# Fitting a minibinder to a DtxR-type protein, side chain by side chain

A tyrosine sits near the end of a short helix in our target, an HTH dtxR-type domain-containing protein from Bacillota. The site around this aromatic ring mixes hydrophobic patches with polar and charged side chains, and a 69-residue minibinder addresses it with two helices. Every structure and every verdict on binding below comes from computation, not measurement.

Target sequence: MELRASGEDYLEAVLVLDQSMEQVRAIDVAQYLGFAKTSVSHGLRLLREGGFLDRDAAGYLHLTEIGRETAEKIYARHCFFAQWLTGAGIDPETAERDACRMEHAISEESFRILMKALEKR

Starting binder: SERRARLRRAYNAVDAALSEEQAAGRRKVRRARMEGKSKEEVLALIQELRGTVQEHWAELDRMKAEIDQ

This is the structural model for those sequences.
């Protein structure tokens, strides 16, 4: 199942929160993203149905193996673009904003090919 | 009414400012992760963002109630 940009944002949010918090709930994701809880609940449901996320009996969210791999790849795209832009002389705040947009605009396949081409330089 | 129009404009302005603060807070969190900051340092930034979001949601709710009067 391919994720839309909003789904990628939700998945990355769960990854970030999971790495810093003992337990992650839908409200934590909503507060992190600044979205209405009902909207976030719908997006998280789609991630669960797609196999990226599990929700246990207590309501806590857990990344599946595929969900974690996907989230890490999205984050890696962000880091690459942010670092590339700052290395080119773009101020860090602008680089972060642009990287956030670029990370969703490129397929994982295209990103890997691009990264290899740029790293050979 | 003119009053409702003024209140709606104020609401939209606050919502836009809140959205930008939230986005900036998320950028801080992502940057801290990228820089290898500790779990505790990242959590502190997440908690700061949550507090800001909660305060701003409360303000938007108050403004909405005022508009609906």
């Amino acid at each position: 199942m391919e994720l839309r940009a909003s789904g990628e944002d939700y998945l990355e949010a769960v990854l970030v929160l999971d790495q810093s918090m003992e337990q992650v709930r839908a409200i934590d994701v909503a507060q992190y993203l600044g979205f209405a809880k009902t909207s976030v609940s719908h997006g998280l449901r789609l991630l669960r149905e797609g196999g990226f996320l599990d929700r246990d009996a207590a309501g806590y969210l857990h990344l599946t193996e595929i969900g974690r791999e996907t989230a890490e790849k999205i984050y890696a795209r962000h880091c690459f673009f942010a670092q590339w832009l700052t290395g080119a002389g773009i101020d860090p705040e602008t680089a972060e904003r642009d990287a956030c947009r670029m990370e969703h605009a490129i397929s994982e396949e295209s990103f890997r090919i691009l990264m290899k081409a740029l790293e050979k330089r | 009414s003119e009053r409702r129009a003024r209140l709606r404009r104020a609401y939209n302005a606050v919502d836009a400012a809140l959205s930008e603060e939230q986005a900036a807070g998320r950028r801080k969190v992502r940057r801290a992760r990228m820089e290898g900051k500790s779990k505790e340092e990242v959590l502190a930034l997440i908690q700061e963002l949550r507090g800001t979001v909660q305060e701003h949601w409360a303000e938007l709710d108050r403004m909405k109630a005022e508009i609906d009067q």

The tyrosine is target Y32, and in the starting model binder R26, V29 and L49 gather around it. The binder's first helix also reaches target residues between Y75 and C100, while its second runs past target L17, S20, D28 and Q31. Each trial makes one change to the baseline, meaning the best design so far.

## Arginines along the binding face

Trial 1. Does R27P, in the first helix, improve binding over the baseline?

Result: No, predicted binding declines sharply. Binder R27 lies against target E93, E96 and R97, forming a salt bridge with E93. With proline, the binder cannot be placed reliably on the target. Proline removes the charge and tends to disrupt helices, and either could be responsible. The baseline keeps R27.

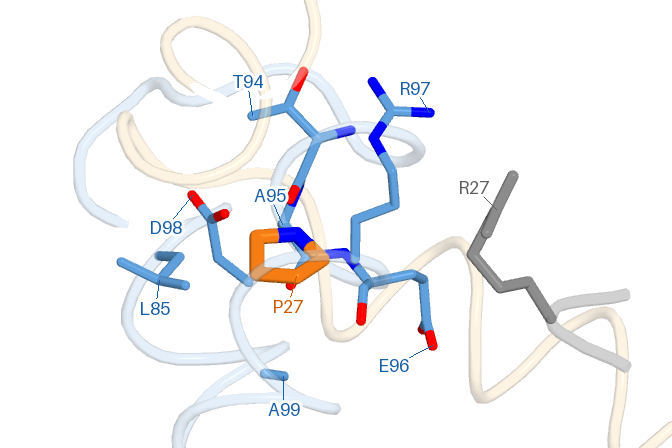
R27P laid onto the earlier design's pose near target E96 and R97, with the old side chain in gray, the new one in orange and target residues in blue. Here and below, any dashes link polar atoms that lie close in one sampled model; the discussion ignores those that don't recur across predictions.

Trial 2. Will R50K, in the second helix, let the binder engage the target more strongly?

Result: Yes, more strongly, by prediction. Binder R50 pairs with target D28 and hydrogen-bonds to Q31, but sits close to the target's positive R25. Lysine keeps the salt bridge and rests against Q31 without that close approach, which may ease repulsion. Binder V53 also gains contact with target G34. R50K joins the baseline.

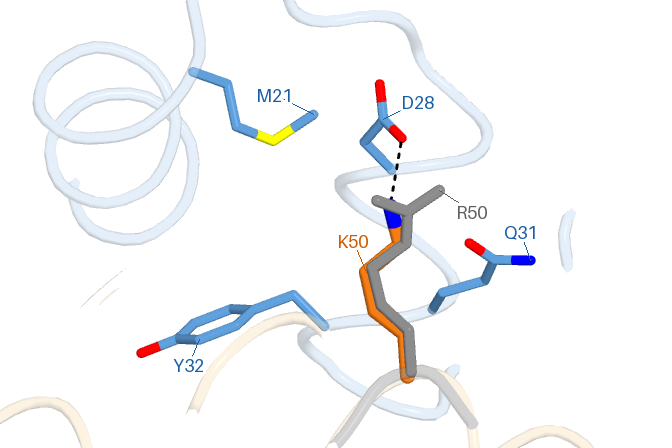
R50K with target M21, D28, Q31 and Y32.

Trial 3. Is the R33M variant, changed in the first helix, a stronger binder than the baseline or a weaker one?

Result: A stronger binder, as modelled. Methionine keeps the arginine's contacts with target V16 and Y75 while giving up a hydrogen bond to target Q19. This largely hydrophobic spot seems to prefer an uncharged partner. R33M is carried forward alongside R50K.

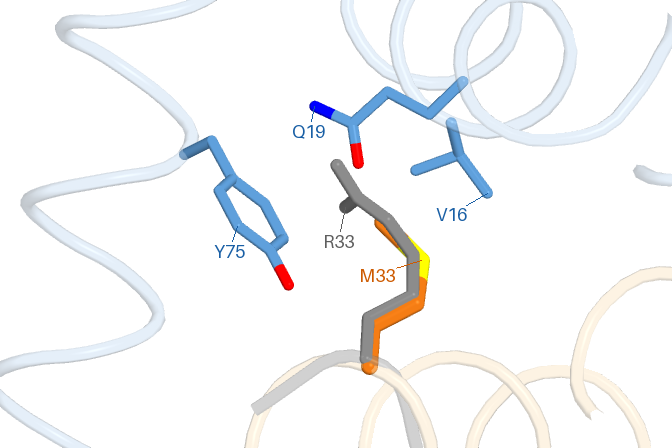
R33M with target V16, Q19 and Y75.

## Around target Y32

Trial 4. Is L49E likely to improve, impair or maintain binding?

Result: It is predicted to impair binding severely. Binder L49, on the second helix, leans on target Y32, whereas glutamate only grazes Q31 and Y32. A carboxylate is probably a poor cover for an aromatic ring. New contacts from binder R27 to target C100 and binder I46 to target Y32 do not compensate, and L49 stays.

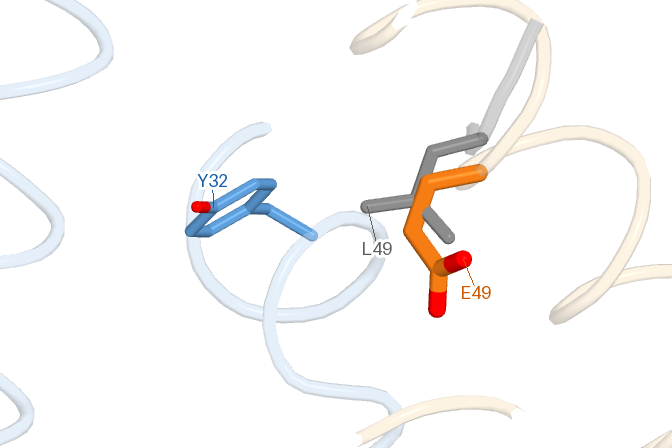
L49E beside target Y32.

Trial 5. What does R26G do to the interaction?

Result: It greatly loosens the predicted interaction. From the first helix, binder R26 lies along target Y32 and L33 and hydrogen-bonds to their backbone. The glycine variant yields no trustworthy arrangement to inspect, but losing the side chain and making the helix more flexible are both plausible causes. R26 stays.

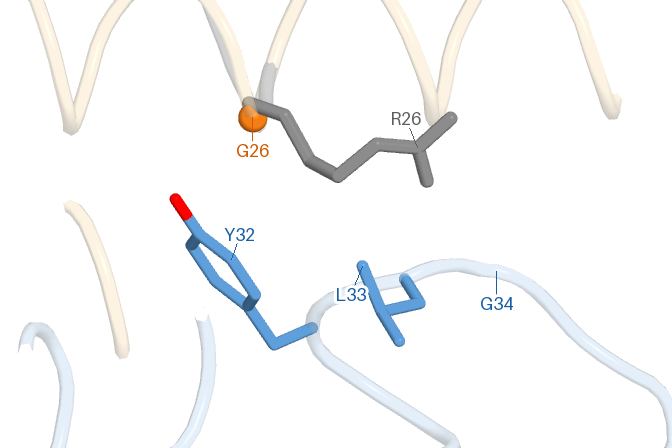
R26G with target Y32, L33 and G34.

## The target's charged helix

Trial 6. Would R27P, now made alongside R50K and R33M, leave the binder binding any differently?

Result: Yes, it is expected to bind far more weakly. Proline touches target E96 but loses the arginine's contacts with E93 and R97. The salt bridge from binder E20 to target R97 also goes, as does contact between binder M34 and target H78, suggesting a disturbance along the first helix. The change is dropped.

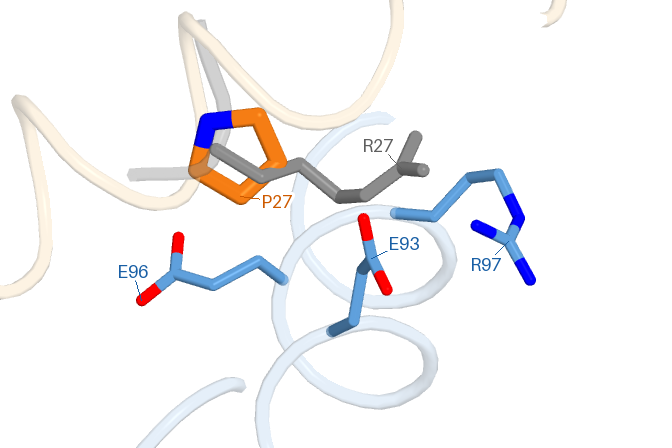
R27P with target E93, E96 and R97.

## Along the binder's second helix

Trial 7. Compared with the baseline, does the W57Q version bind better?

Result: No, computed binding falls steeply. Binder W57 spreads over target I27, A30 and Q31, while glutamine finds no lasting contact, presumably lacking the broad nonpolar surface needed. Binder M34 and L43 also lose touch with target H78 and S20, respectively. W57 stays.

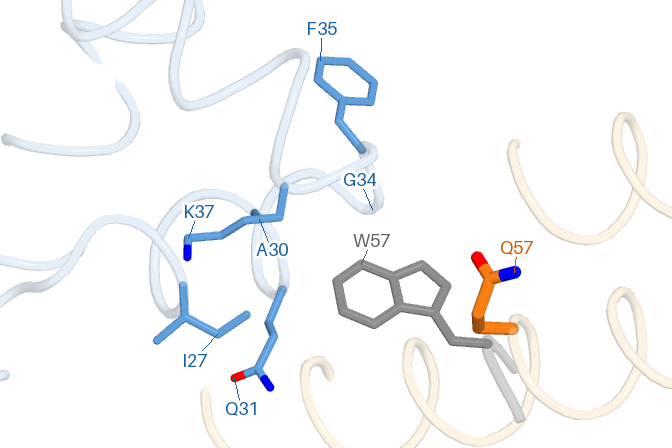
W57Q with target I27, A30, Q31, G34, F35 and K37.

Trial 8. Will V42E give the binder a stronger hold on the target?

Result: No, a much weaker one is predicted. Binder V42 only brushes target S20, and glutamate does little more at Q19 and S20. Binder M33 gains contact with target Q19, while binder M34 and L43 lose target H78 and S20. These shifts do not clearly explain so large a drop. V42 stays.

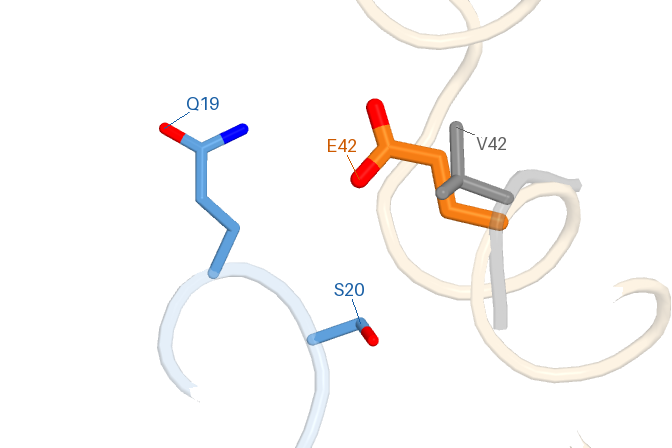
V42E near target Q19 and S20.

## Along the binder's first helix

Trial 9. Which better describes the E20N variant, stronger than the baseline or weaker?

Result: Much weaker, by prediction. Binder E20 forms a salt bridge with target R97, while the shorter, neutral asparagine makes no consistent contact. The charge pair appears to matter more than the contact binder Q22 gains with target G34. The baseline keeps E20.

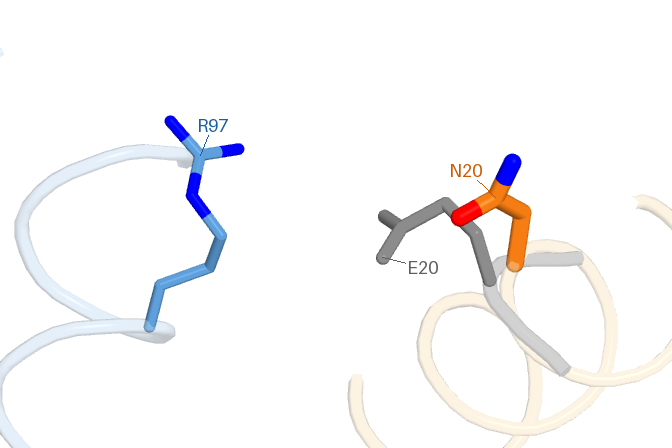
E20N near target R97.

Trial 10. Should we expect R27Y to improve, impair or maintain binding?

Result: It is expected to impair binding. Tyrosine sits against target E96, R97 and C100 but lacks the arginine's salt bridge to E93, and binder M34 loses target H78. Tyrosine fits a helix far better than proline does, so this suggests the positive charge has value of its own. R27 stays.

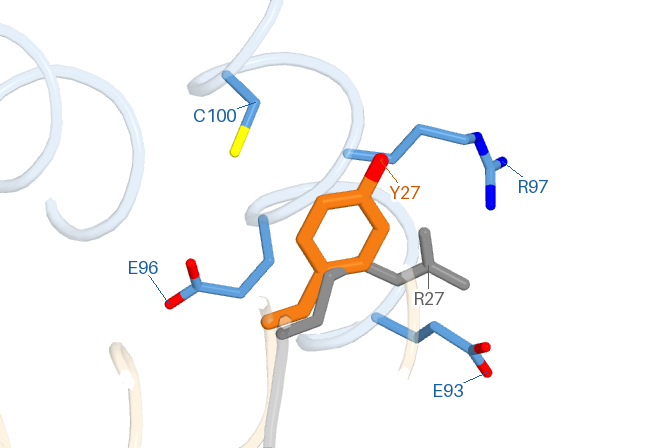
R27Y with target E93, E96, R97 and C100.

Trial 11. How does M34F affect the interaction?

Result: It loosens the modelled interaction a great deal. Binder M34 nestles among target H78, C79 and A82. Phenylalanine keeps C79 but trades the others for Q83, and binder L43 loses target S20. A rigid ring probably cannot follow this surface as flexible methionine does. M34 stays.

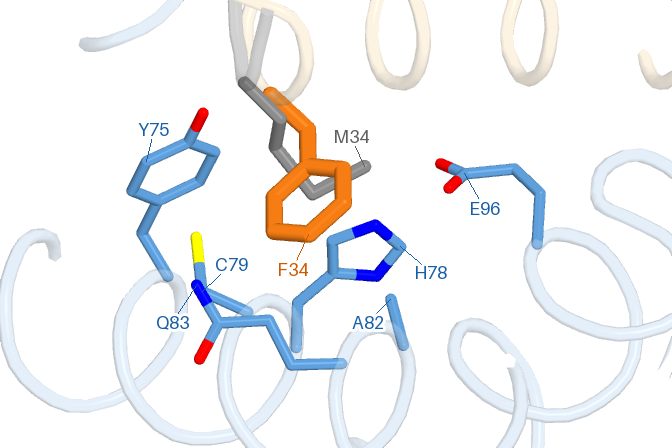
M34F with target H78, C79, A82 and Q83.

Trial 12. Would the binder bind any differently with Q22S?

Result: Yes, it is predicted to bind more strongly. Binder Q22 merely skims target L33 and G34, and serine is similarly marginal beside Y32, L33 and G34. Elsewhere, binder R30 gains a salt bridge with target E96, and binder W57 reaches target K37. The smaller residue may let the binder settle better. Q22S joins the baseline.

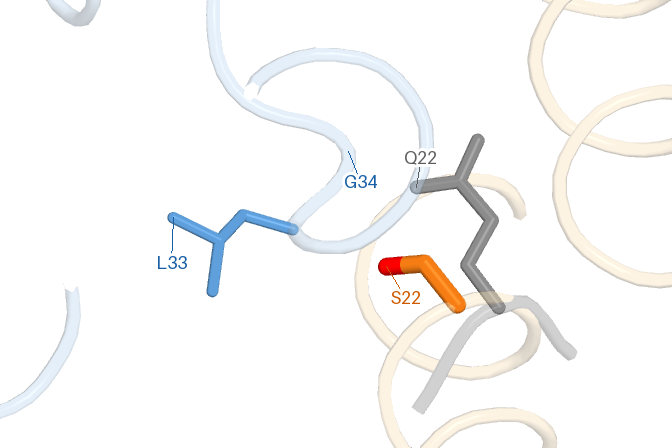
Q22S near target L33 and G34.

Trial 13. Does M33Q improve binding over this baseline?

Result: No, predicted binding is on a par. In place of methionine's packing against target V16 and Y75, glutamine hydrogen-bonds to Q19, Y75 and the backbone of V16. Binder V42 gains target S20, but binder R30 loses its hydrogen bond to target H78 and its salt bridge to E96. Gains and losses may cancel, and M33 stays.

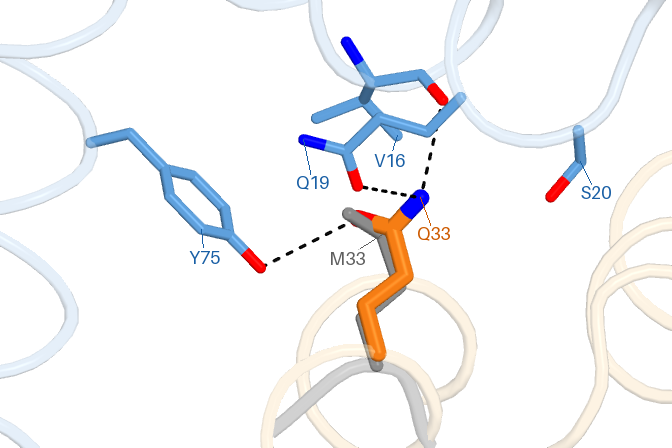
M33Q with target V16, Q19, S20 and Y75.

## Facing target D28, Q31 and Y32

Trial 14. Will Q54T, in the second helix, make the binder engage more strongly?

Result: No, about as strongly in the prediction. Binder Q54 hardly reaches target Q31, whereas threonine hydrogen-bonds to it. Meanwhile, binder M34 loses target H78. A surface hydrogen bond competes with water, so it may add little. The baseline keeps Q54.

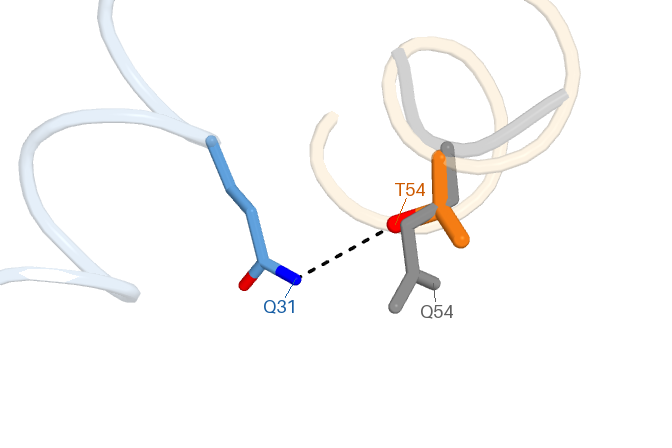
Q54T beside target Q31.

Trial 15. Is the Q54Y variant a stronger binder or a weaker one?

Result: Neither; its computed binding is equivalent. Like glutamine, tyrosine makes only glancing contact with target Q31, and binder R31 loses target P92 at no evident cost. Position 54 looks peripheral enough to accept quite different side chains. The baseline is unchanged.

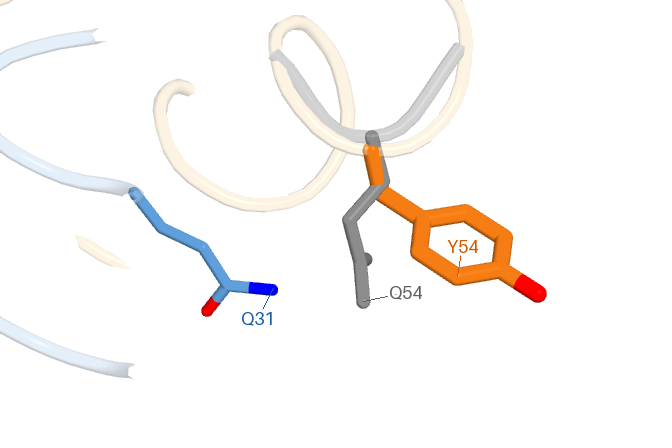
Q54Y beside target Q31.

Trial 16. Does L49K improve, impair or maintain binding?

Result: It impairs predicted binding. Like leucine, lysine rests on target Y32, and it adds a hydrogen bond to that residue's backbone. However, binder R26 loses its own bond to that backbone, and binder R31 loses target P92. Lysine's hydrocarbon stem may cover the ring better than glutamate can, while its tip competes with R26. L49 stays.

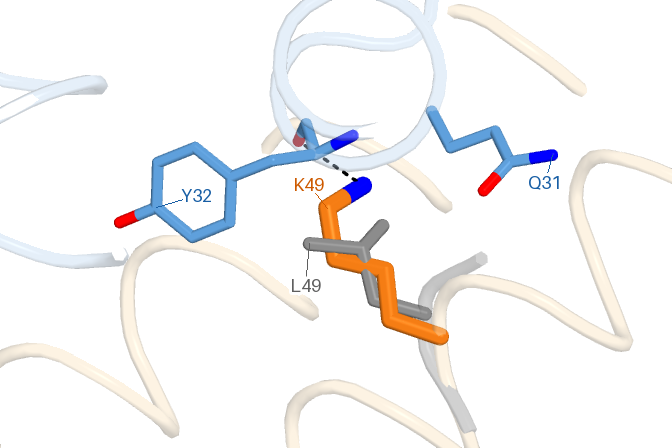
L49K with target Q31 and Y32.

Trial 17. What does K50L do to the interaction with the target?

Result: It is predicted to loosen it drastically. Binder K50 forms a salt bridge with target D28 and lies against Q31. The leucine variant's placement is too uncertain to read contacts from. Since arginine and lysine both pair with D28, the missing positive charge is the likely cause. K50 stays.

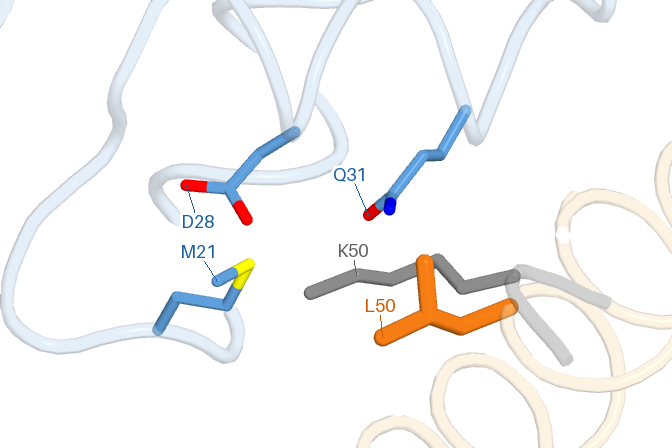
K50L laid onto the earlier design's pose, with target M21, D28 and Q31.

Trial 18. Would V53L leave binding any different from the baseline's?

Result: Yes, far weaker, as modelled. Binder V53, on the second helix, fits against target Q31 and G34, while leucine only skirts these and Y32. Binder W57 shifts from target I27 and A30 to F35 and A36, and binder M34 loses target H78. Although binder K50 gains a hydrogen bond to target Q31, the extra bulk seems to displace the helix. V53 stays.

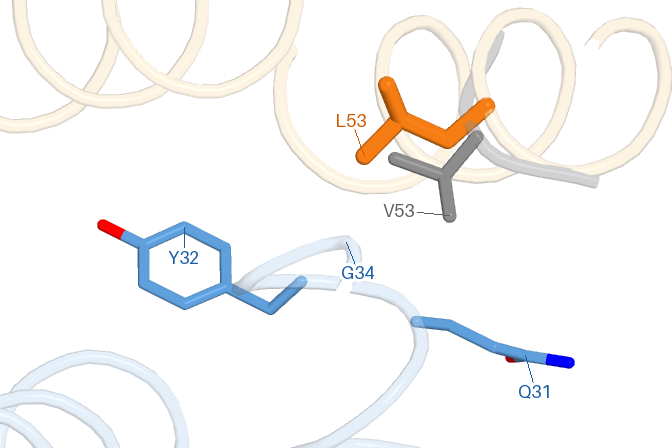
V53L with target Q31, Y32 and G34.

## The whole interface

The best design overall carries Q22S, R33M and K50 in place of R50, and it is predicted to bind far better than the start, with a confidently modelled interface.

Final binder: SERRARLRRAYNAVDAALSEESAAGRRKVRRAMMEGKSKEEVLALIQELKGTVQEHWAELDRMKAEIDQ

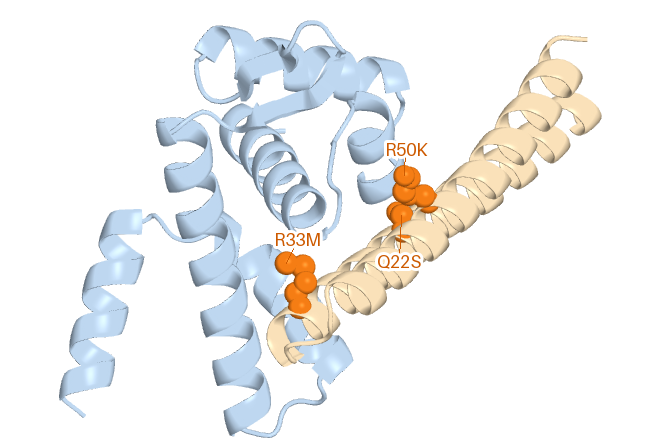
The final complex, with the target in pale blue, the binder in pale orange and side chains that differ from the start as orange spheres.

Around target Y32, the predictions favor an arginine at binder position 26 to bond with the target backbone and a leucine at 49 to cover the ring. Nearby, they favor a compact valine at binder 53 and a broad tryptophan at 57. Against target H78, C79 and A82, a flexible methionine at binder 34 does much better than phenylalanine.

They also favor matched charges: binder E20 for target R97, binder R27 for target E93, and binder position 50 for target D28, where lysine outranks arginine. Binder position 33 does best uncharged, as methionine or glutamine, and a small serine suits 22. Binder position 54 accepts glutamine, threonine or tyrosine about equally.

In the binder, the predictions argue against proline at 27, glycine at 26, removing those paired charges, either charge at 49, glutamate at 42, extra bulk at 53 and a smaller polar residue at 57. An added hydrogen bond is not enough by itself, so judge each change by what happens across the whole interface.